# Reshaping a minibinder against a barstar family protein

Let's begin with an arginine. It sits on a strand of our target, a barstar family protein from an unclassified Streptomyces, and offers both a long stem to pack against and a charged tip to pair with. Our binder is a miniprotein of 90 residues. Every structure and binding outcome here is computed, and none comes from an experiment.

The target sequence: MVDRLPVDEVAPESGLLYVARLDGRRMGDRDGVFARFQEELRLPDYFGWNWDALIDCLRDLRWLGAERCLLVVEHAEALLADHPGERAELLETLERLSAGSAGGAGRGRVPLRVVLLAD

The starting binder: FPYVPMRSRGRWEGVDAYVQAEDDDYYLYLQLRNRKTGRIVYFIQRTRRPFTPEELRQIEEFVSELVNDEDIDLEELFLIILRFIDRLRR

Folding the sequences together gives this model.
């Protein structure tokens, strides 16, 4: 009985893309952000529930077992809407991580691309 | 007069679409094949409710009929698929 993602059904020469969908309406404060990221990206049990810990996880992602990760933030206008300082810092961080992955510096790490959607 | 399809198929074709349960969640797997290179990719998306057999069929058909070029970014392709899935489930 194996309780893991069925990624072991993927052929060896196949590509695997993991998609995480985050609802900005459920991320109005820090706790909501950490909870949604932990849930949707399956952050490991050692995730420390702080910004530095989140960023470290986003630079890693190897537990997903995927070749690439696509992070889609839906209703992005609601993300930390009443916390503009934290909102600005998180968005800047996500943009840097997404741009850095495009630069091909992902030795042993899972490249992350971030898309922000407003509805 | 030989029959010619009205629309050419896209660079990527849908090979399979299925759902697998794990704990309290469901994971949609889309298996795509690059028609030119034969490369296979899997898109995995977490969802709170399963897809019905009809929804899976419609997703596979949509991907198989989607016109795209050989240089399309796979992430962009999945965003197109994701928007279709959202319209389907409304």
């Amino acid at each position: 009985m194996v309780d893991r993602l069925p990624v072991d059904e993927v052929a060896p020469e196949s590509g695997l893309l993991y998609v995480a969908r985050l609802d900005g309406r459920r991320m109005g404060d820090r706790d909501g952000v950490f909870a949604r990221f932990q849930e949707e990206l399956r952050l490991p049990d050692y995730f420390g529930w702080n910004w530095d810990a989140l960023i470290d996880c986003l630079r890693d992602l190897r537990w997903l077992g995927a070749e690439r990760c696509l992070l889609v933030v839906e209703h992005a206008e609601a993300l930390l809407a009443d916390h503009p300082g934290e909102r600005a810092e998180l968005l800047e961080t996500l943009e840097r991580l997404s741009a850095g992955s495009a630069g091909g510096a992902g030795r042993g790490r899972v490249p992350l691309r971030v898309v922000l959607l407003a509805d | 007069f030989p029959y010619v399809p009205m629309r050419s198929r896209g660079r990527w074709e849908g090979v399979d679409a299925y759902v697998q349960a794990e704990d309290d969640d469901y994971y949609l797997y889309l298996q795509l094949r690059n028609r030119k290179t034969g490369r296979i990719v899997y898109f995995i998306q977490r969802t709170r409710r399963p897809f019905t057999p009809e929804e899976l069929r419609q997703i596979e058909e949509f991907v198989s009929e989607l016109v795209n070029d050989e240089d399309i970014d796979l992430e962009e392709l999945f965003l197109i698929i994701l928007r279709f899935i959202d319209r389907l489930r409304r």

That arginine is the target's Arg21, met by the binder's Gln45, Leu82 and Asp86. The binder's third strand pairs, backbone to backbone, with the target's Gly15, Leu17 and Val19, while its second helix covers a hydrophobic patch that includes the target's Leu70 and Val72. Each variant changes the best binder so far, which we call the template, and is compared with it.

## Lysine in place of Ile44

In this model, lysine in place of Ile44 appears to leave the binder far better at binding the target. On the third strand, the isoleucine rests against the target's Leu16 and makes backbone hydrogen bonds to its Leu17 and Val19. Lysine keeps all that and, as the pose shifts, also reaches the target's Tyr18. Its long stem plausibly gains enough packing to outweigh the like charge of the target's nearby Arg42. This becomes the template.

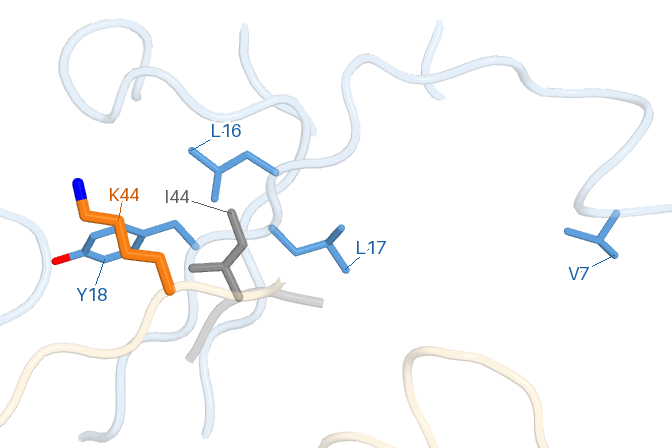
Lysine (orange) in place of Ile44 (gray), with the target's Val7, Leu16, Leu17 and Tyr18 in blue. Each close-up shows one of several predicted models, with close polar atoms joined by dashes; a bond that most other predictions lack is treated as absent in the text.

## Lysine in place of Asn34

Introduced into this binder, lysine in place of Asn34 is predicted to be neutral for binding. Neither side chain at this second-strand position holds on to the target. Elsewhere, the binder's Phe43 and Phe78 lose some packing at no evident cost. The template stays.

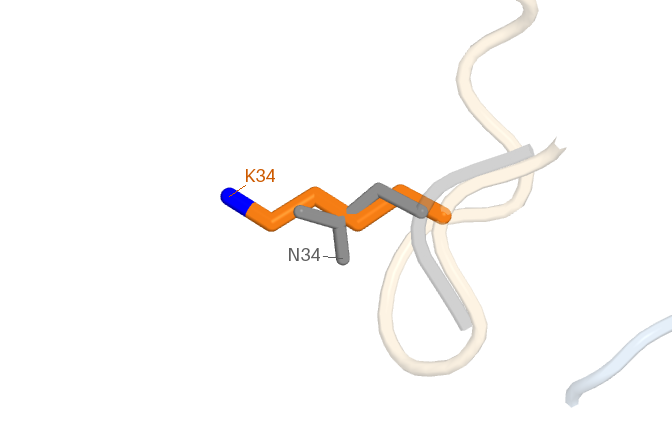
Lysine in place of Asn34, the old binder overlaid on the new pose, with no target residue near enough to draw.

## Histidine in place of Lys44

Predicted affinity for the variant with histidine in place of Lys44 goes down sharply. Lysine lies along the target's Leu16 and Tyr18, whereas this variant cannot be placed reliably. Perhaps a short, rigid ring cannot span both neighbors.

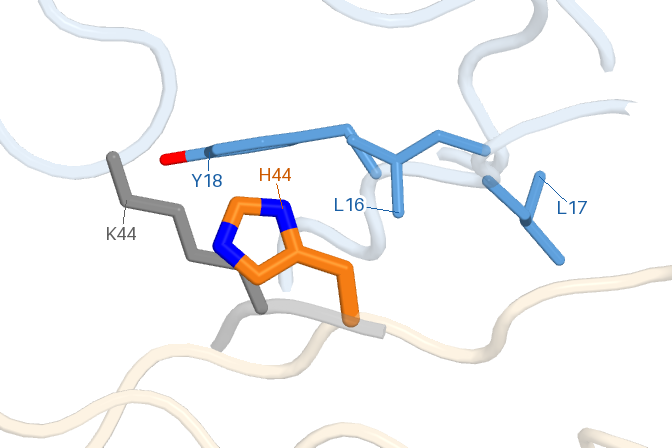
Histidine in place of Lys44, beside the target's Leu16, Leu17 and Tyr18.

## Arginine in place of Tyr27

Next is arginine in place of Tyr27: by prediction, probably much looser than the template. The tyrosine, on the second strand, leans on the target's Tyr18. With arginine no dependable pose emerges, so we can only suspect that the aromatic contact is missed.

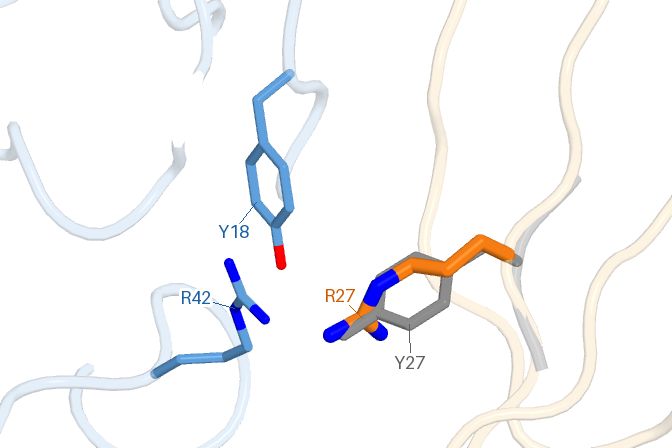
Arginine in place of Tyr27, overlaid on the earlier pose, with the target's Tyr18 and Arg42.

## Arginine in place of Phe43, asparagine in place of Glu75

Looking at arginine in place of Phe43 together with asparagine in place of Glu75, the computed verdict is strongly unfavorable. In the template, the strand's Phe43 covers the target's Val19, and the helix's Glu75 forms a salt bridge with the target's Arg113. The variant's placement is uncertain. One change brings charge to a greasy spot and the other removes a complementary charge, and we cannot separate their effects.

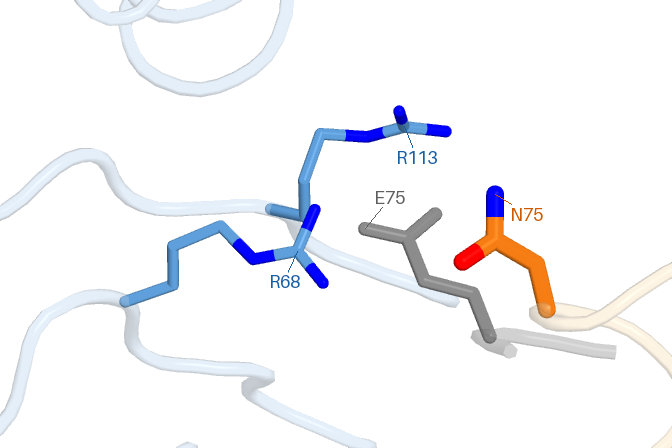
Asparagine in place of Glu75, overlaid on the earlier pose, with the target's Arg68 and Arg113.

## Threonine in place of Ile85

Now, when it comes to threonine in place of Ile85, modelled binding stays about where it was. This second-helix position has no lasting target contact either way. The pose moves: the binder's Phe78 trades the target's Leu17 for Leu70, and the binder's Gln45 leaves the target's Arg21. We keep the isoleucine.

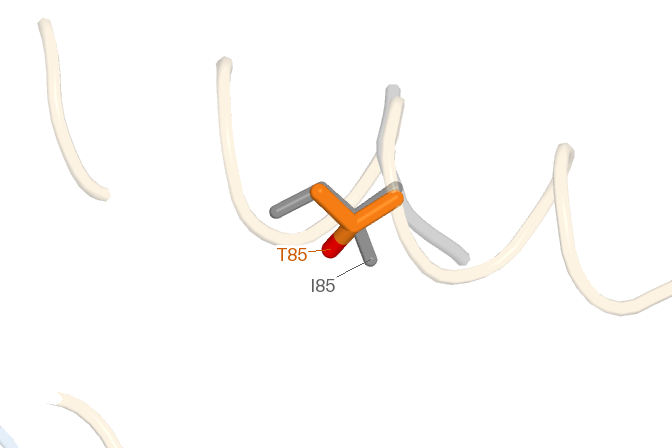
Threonine in place of Ile85, the old binder overlaid on the new pose, with no target residue in range.

## Tyrosine in place of Leu79

In this model, tyrosine in place of Leu79 appears to leave the binder far worse at binding. The leucine, on the second helix, nestles against the target's Val72 and Val115. Tyrosine keeps only the latter, the pose shifts, and the binder's Phe43 comes off the target's Val19. The patch seems ill suited to a larger, polar-tipped ring.

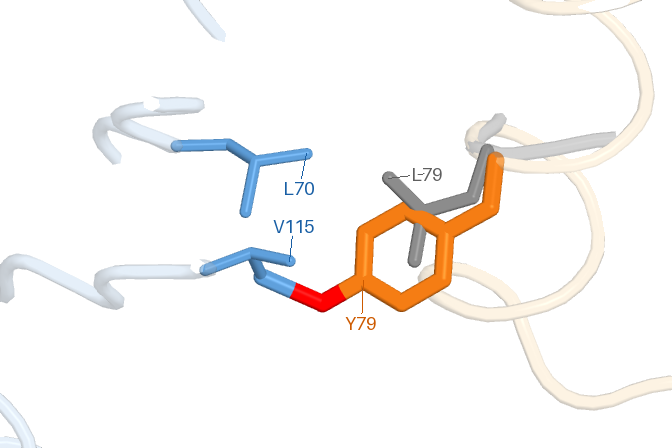
Tyrosine in place of Leu79, the old binder overlaid on the new pose, with the target's Leu70 and Val115.

## Valine in place of Tyr27

Introduced into this binder, valine in place of Tyr27 is a major predicted setback. The tyrosine's contact with the target's Tyr18 gives way to a complex with no trustworthy arrangement. Being hydrophobic is apparently not enough here, and reach or ring shape may matter.

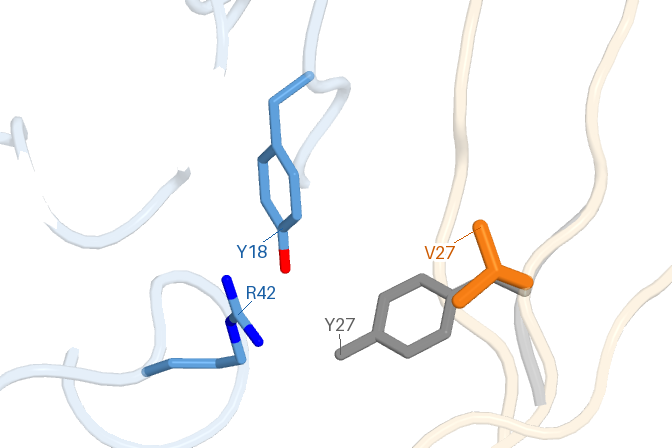
Valine in place of Tyr27, overlaid on the earlier pose, with the target's Tyr18 and Arg42.

## Aspartate in place of Gln45

Predicted affinity with aspartate in place of Gln45 goes down. Both side chains on this third-strand position touch the target's Val19 and Arg21, and aspartate even adds a salt bridge to that arginine. But the binder's Tyr27 loses the target's Tyr18, and the binder's Phe43 loses the target's Val19. The lost packing may cost more than the charge pair earns.

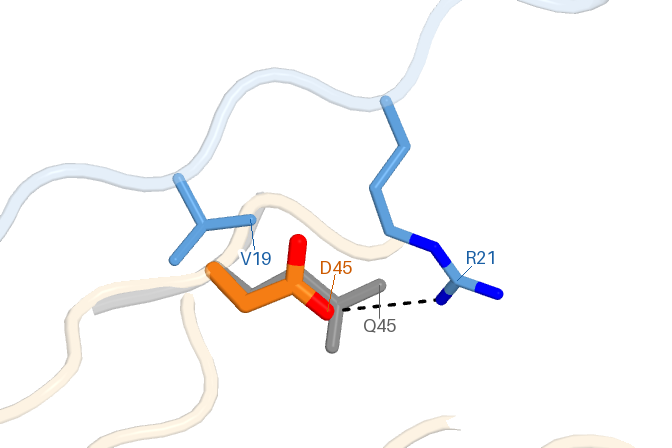
Aspartate in place of Gln45, the old binder overlaid on the new pose, with the target's Val19 and Arg21.

## Glutamine in place of Tyr27

Consider glutamine in place of Tyr27: as modelled, probably far looser than the template. Where tyrosine meets the target's Tyr18, glutamine finds no stable partner. Charged, small hydrophobic and neutral polar replacements all fare badly, which suggests the ring itself matters.

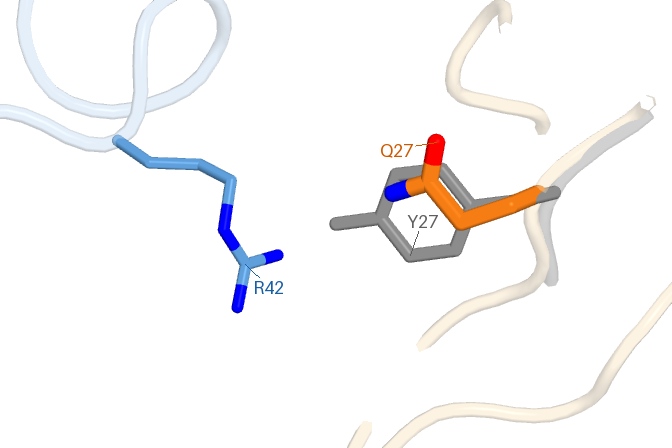
Glutamine in place of Tyr27, the old binder overlaid on the new pose, with the target's Arg42.

## Glutamate in place of both Arg11 and Leu79

For glutamate in place of both Arg11 and Leu79, the predicted verdict is very unfavorable. The binder's position 11, in a loop, makes no sustained target contact before or after. At 79, packing against the target's Val72 and Val115 dwindles to a graze of its Val115 and Leu117. A carboxylate on this hydrophobic patch is the likelier culprit, though neither change is tested alone.

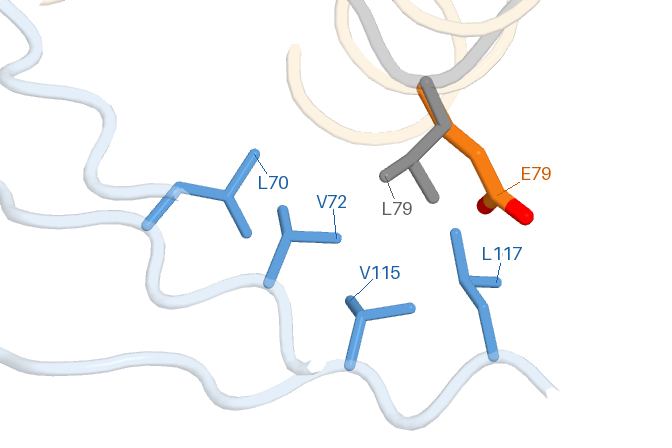
Glutamate in place of Leu79, with the target's Leu70, Val72, Val115 and Leu117.

## Valine in place of Phe78

When it comes to valine in place of Phe78, computed binding gets better. From the second helix, phenylalanine touches the target's Leu17, while valine settles against its Val19 and Leu70. A compact, branched side chain may seat the helix more snugly. This is our new template, carrying Lys44 and Val78.

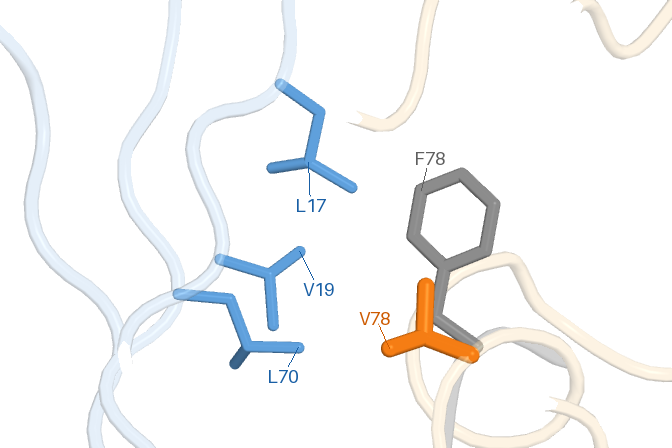
Valine in place of Phe78, with the target's Leu17, Val19 and Leu70.

## Arginine in place of Lys44

In this model, arginine in place of Lys44 appears to leave binding far weaker. The backbone hydrogen bonds and the contact with the target's Tyr18 survive, but the pose shifts and packing on the target's Leu16 disappears. So positive charge alone does not explain lysine's advantage. Of the side chains tried here, only lysine is seen against both neighbors, which may be what counts.

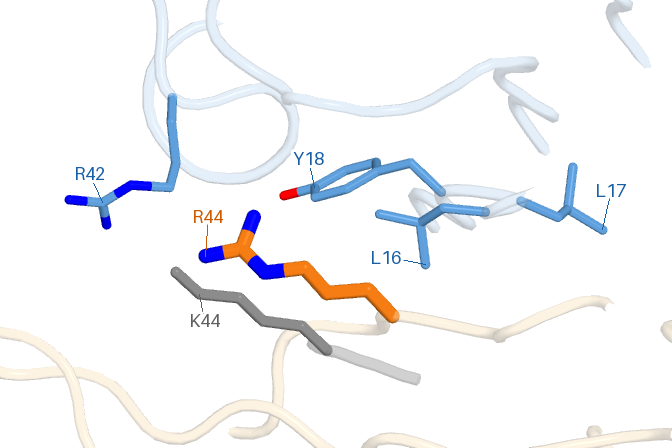
Arginine in place of Lys44, with the target's Leu16, Leu17, Tyr18 and Arg42.

## Tyrosine in place of Leu74

Introduced into the second helix, tyrosine in place of Leu74 is a large setback for predicted binding. Leucine sits on the target's Leu17, and tyrosine lies against its Arg68 instead. The pose moves, and the binder's Ile40 loses its backbone hydrogen bond to the target's Gly15. The extra bulk may loosen that end of the strand pairing.

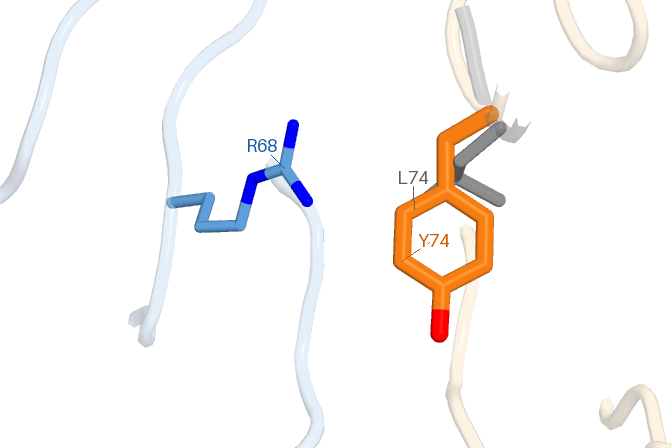
Tyrosine in place of Leu74, the old binder overlaid on the new pose, with the target's Arg68.

## Phenylalanine in place of Leu74

Predicted affinity with phenylalanine in place of Leu74 goes down, though less than with tyrosine. The ring preserves contact with the target's Leu17, but the binder's neighboring Glu75 leaves the target's Leu70 and gains a salt bridge to its Arg68. Crowding is a possible cause, although the contacts do not settle it.

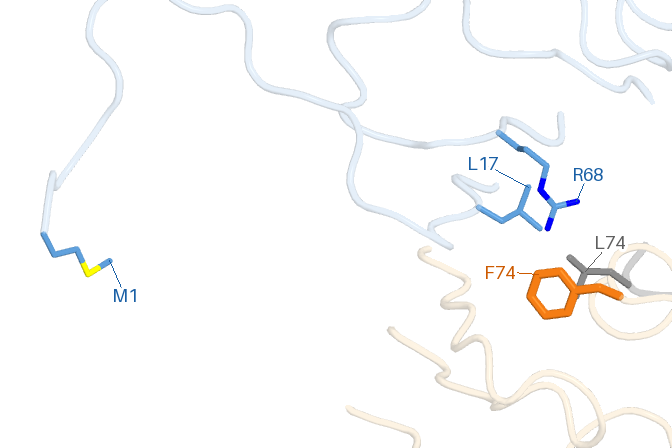
Phenylalanine in place of Leu74, with the target's Met1, Leu17 and Arg68.

## Valine in place of Ile40

Take valine in place of Ile40: by prediction, probably indistinguishable from the template. The isoleucine's backbone bonds to the target's Gly15, while valine only brushes the target's Ser14 and Gly15. This end of the third strand seems to tolerate some slack. The template is unchanged.

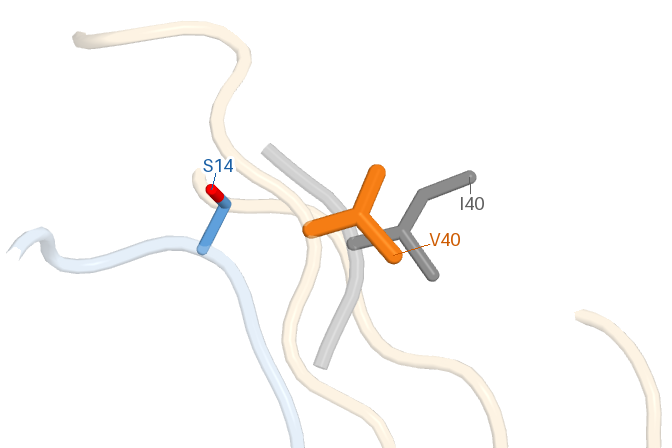
Valine in place of Ile40, near the target's Ser14.

## Methionine in place of Val78, isoleucine in place of Leu88

Looking at methionine in place of Val78 with isoleucine in place of Leu88, the modelled verdict is unfavorable. Methionine meets the target's Val19 and Leu70 just as valine does, and position 88, farther along the helix, has no regular target partner in either form. However, the binder's Phe43 slides from the target's Val19 to Leu17, which the binder's Leu74 no longer touches. The longer methionine may displace its neighbors, but the paired change leaves that open.

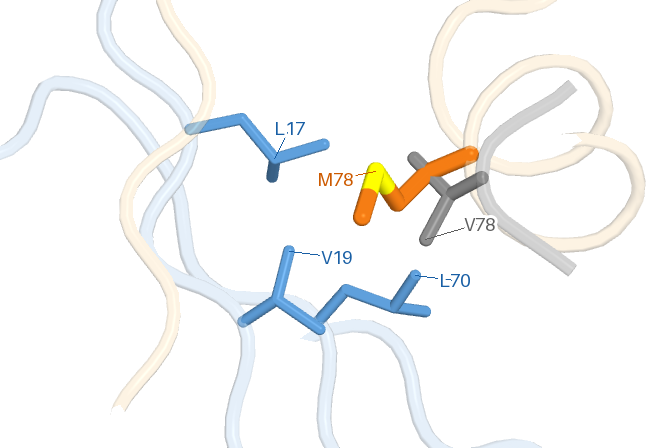
Methionine in place of Val78, with the target's Leu17, Val19 and Leu70.

## Proline in place of Leu74

Now, with proline in place of Leu74, expected binding gets worse. Leucine's contact with the target's Leu17 goes unreplaced, and the backbone bond from the binder's Ile40 to the target's Gly15 is lost too. Proline is probably too short to do leucine's job.

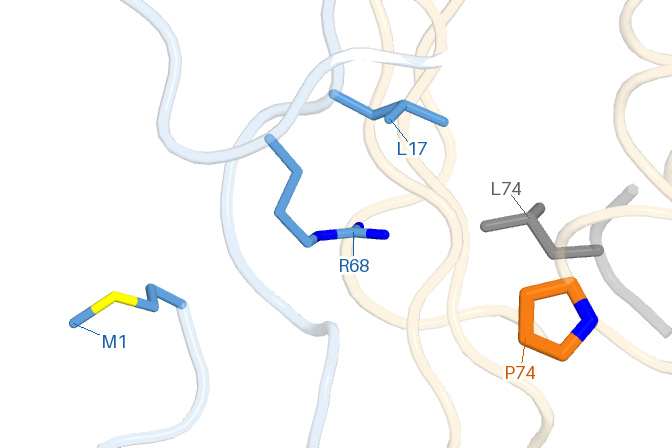
Proline in place of Leu74, with the target's Met1, Leu17 and Arg68.

## Glutamate in place of Ser8, threonine in place of Tyr42

In this model, glutamate in place of Ser8 together with threonine in place of Tyr42 appears to leave the binder better at binding. The loop serine has no steady partner, whereas glutamate forms a salt bridge with the target's Arg68. On the third strand, threonine keeps tyrosine's backbone bonds to the target's Gly15 and Leu17 and its packing on the target's Leu16. The pose shifts, and the binder's Met6 arrives on the target's Arg68, Pro111 and Leu112. The newly engaged loop is a plausible explanation, but neither change can claim the credit alone. Both are carried forward.

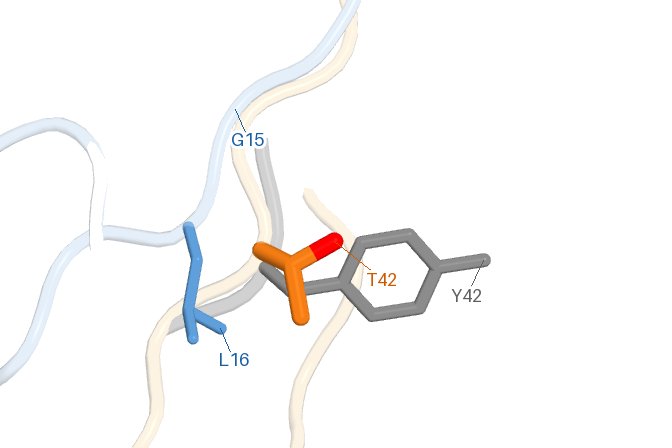
Threonine in place of Tyr42, with the target's Gly15 and Leu16.

## The resulting binder and what the target wants

The best design overall combines Glu8, Thr42, Lys44 and Val78. It is predicted to bind far better than the start, with a confidently modelled interface.

Its sequence: FPYVPMRERGRWEGVDAYVQAEDDDYYLYLQLRNRKTGRIVTFKQRTRRPFTPEELRQIEEFVSELVNDEDIDLEELVLIILRFIDRLRR

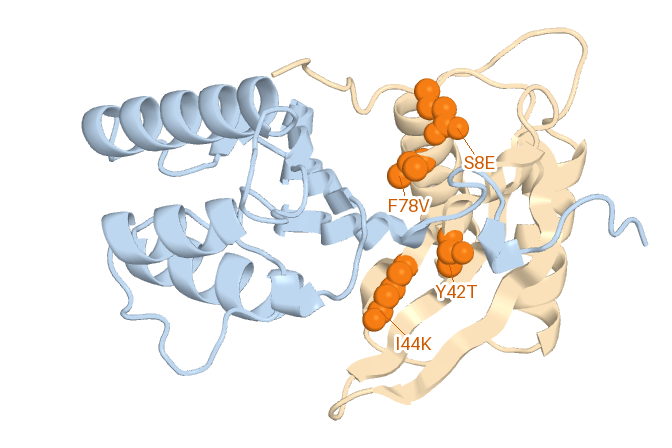
The whole final complex, with the target in pale blue, the binder in pale orange and the changed side chains as orange spheres.

So what do the predictions favor? First, a binder strand whose positions 42 and 44 pair with the backbone of the target's Gly15, Leu17 and Val19. On one face, they favor lysine at 44 across the target's Leu16 and Tyr18, supported by the binder's aromatic Tyr27. On the other, the binder's Phe43 joins modestly sized aliphatic side chains, Leu74, Val78 and Leu79, over the target's Leu17, Val19, Leu70 and Val72.

Around that core, the favored design has complementary charges. The binder's Glu8, Glu75 and Asp86 meet the target's Arg68, Arg113 and Arg21 respectively, and the binder's Arg46 meets the target's Glu39 and Glu40.

The predictions argue against aromatic rings at binder positions 74, 78 and 79, proline at 74, probably charge at 79, histidine or arginine at 44, and giving up the ring at 27. They also caution against a new salt bridge that comes at the expense of packing.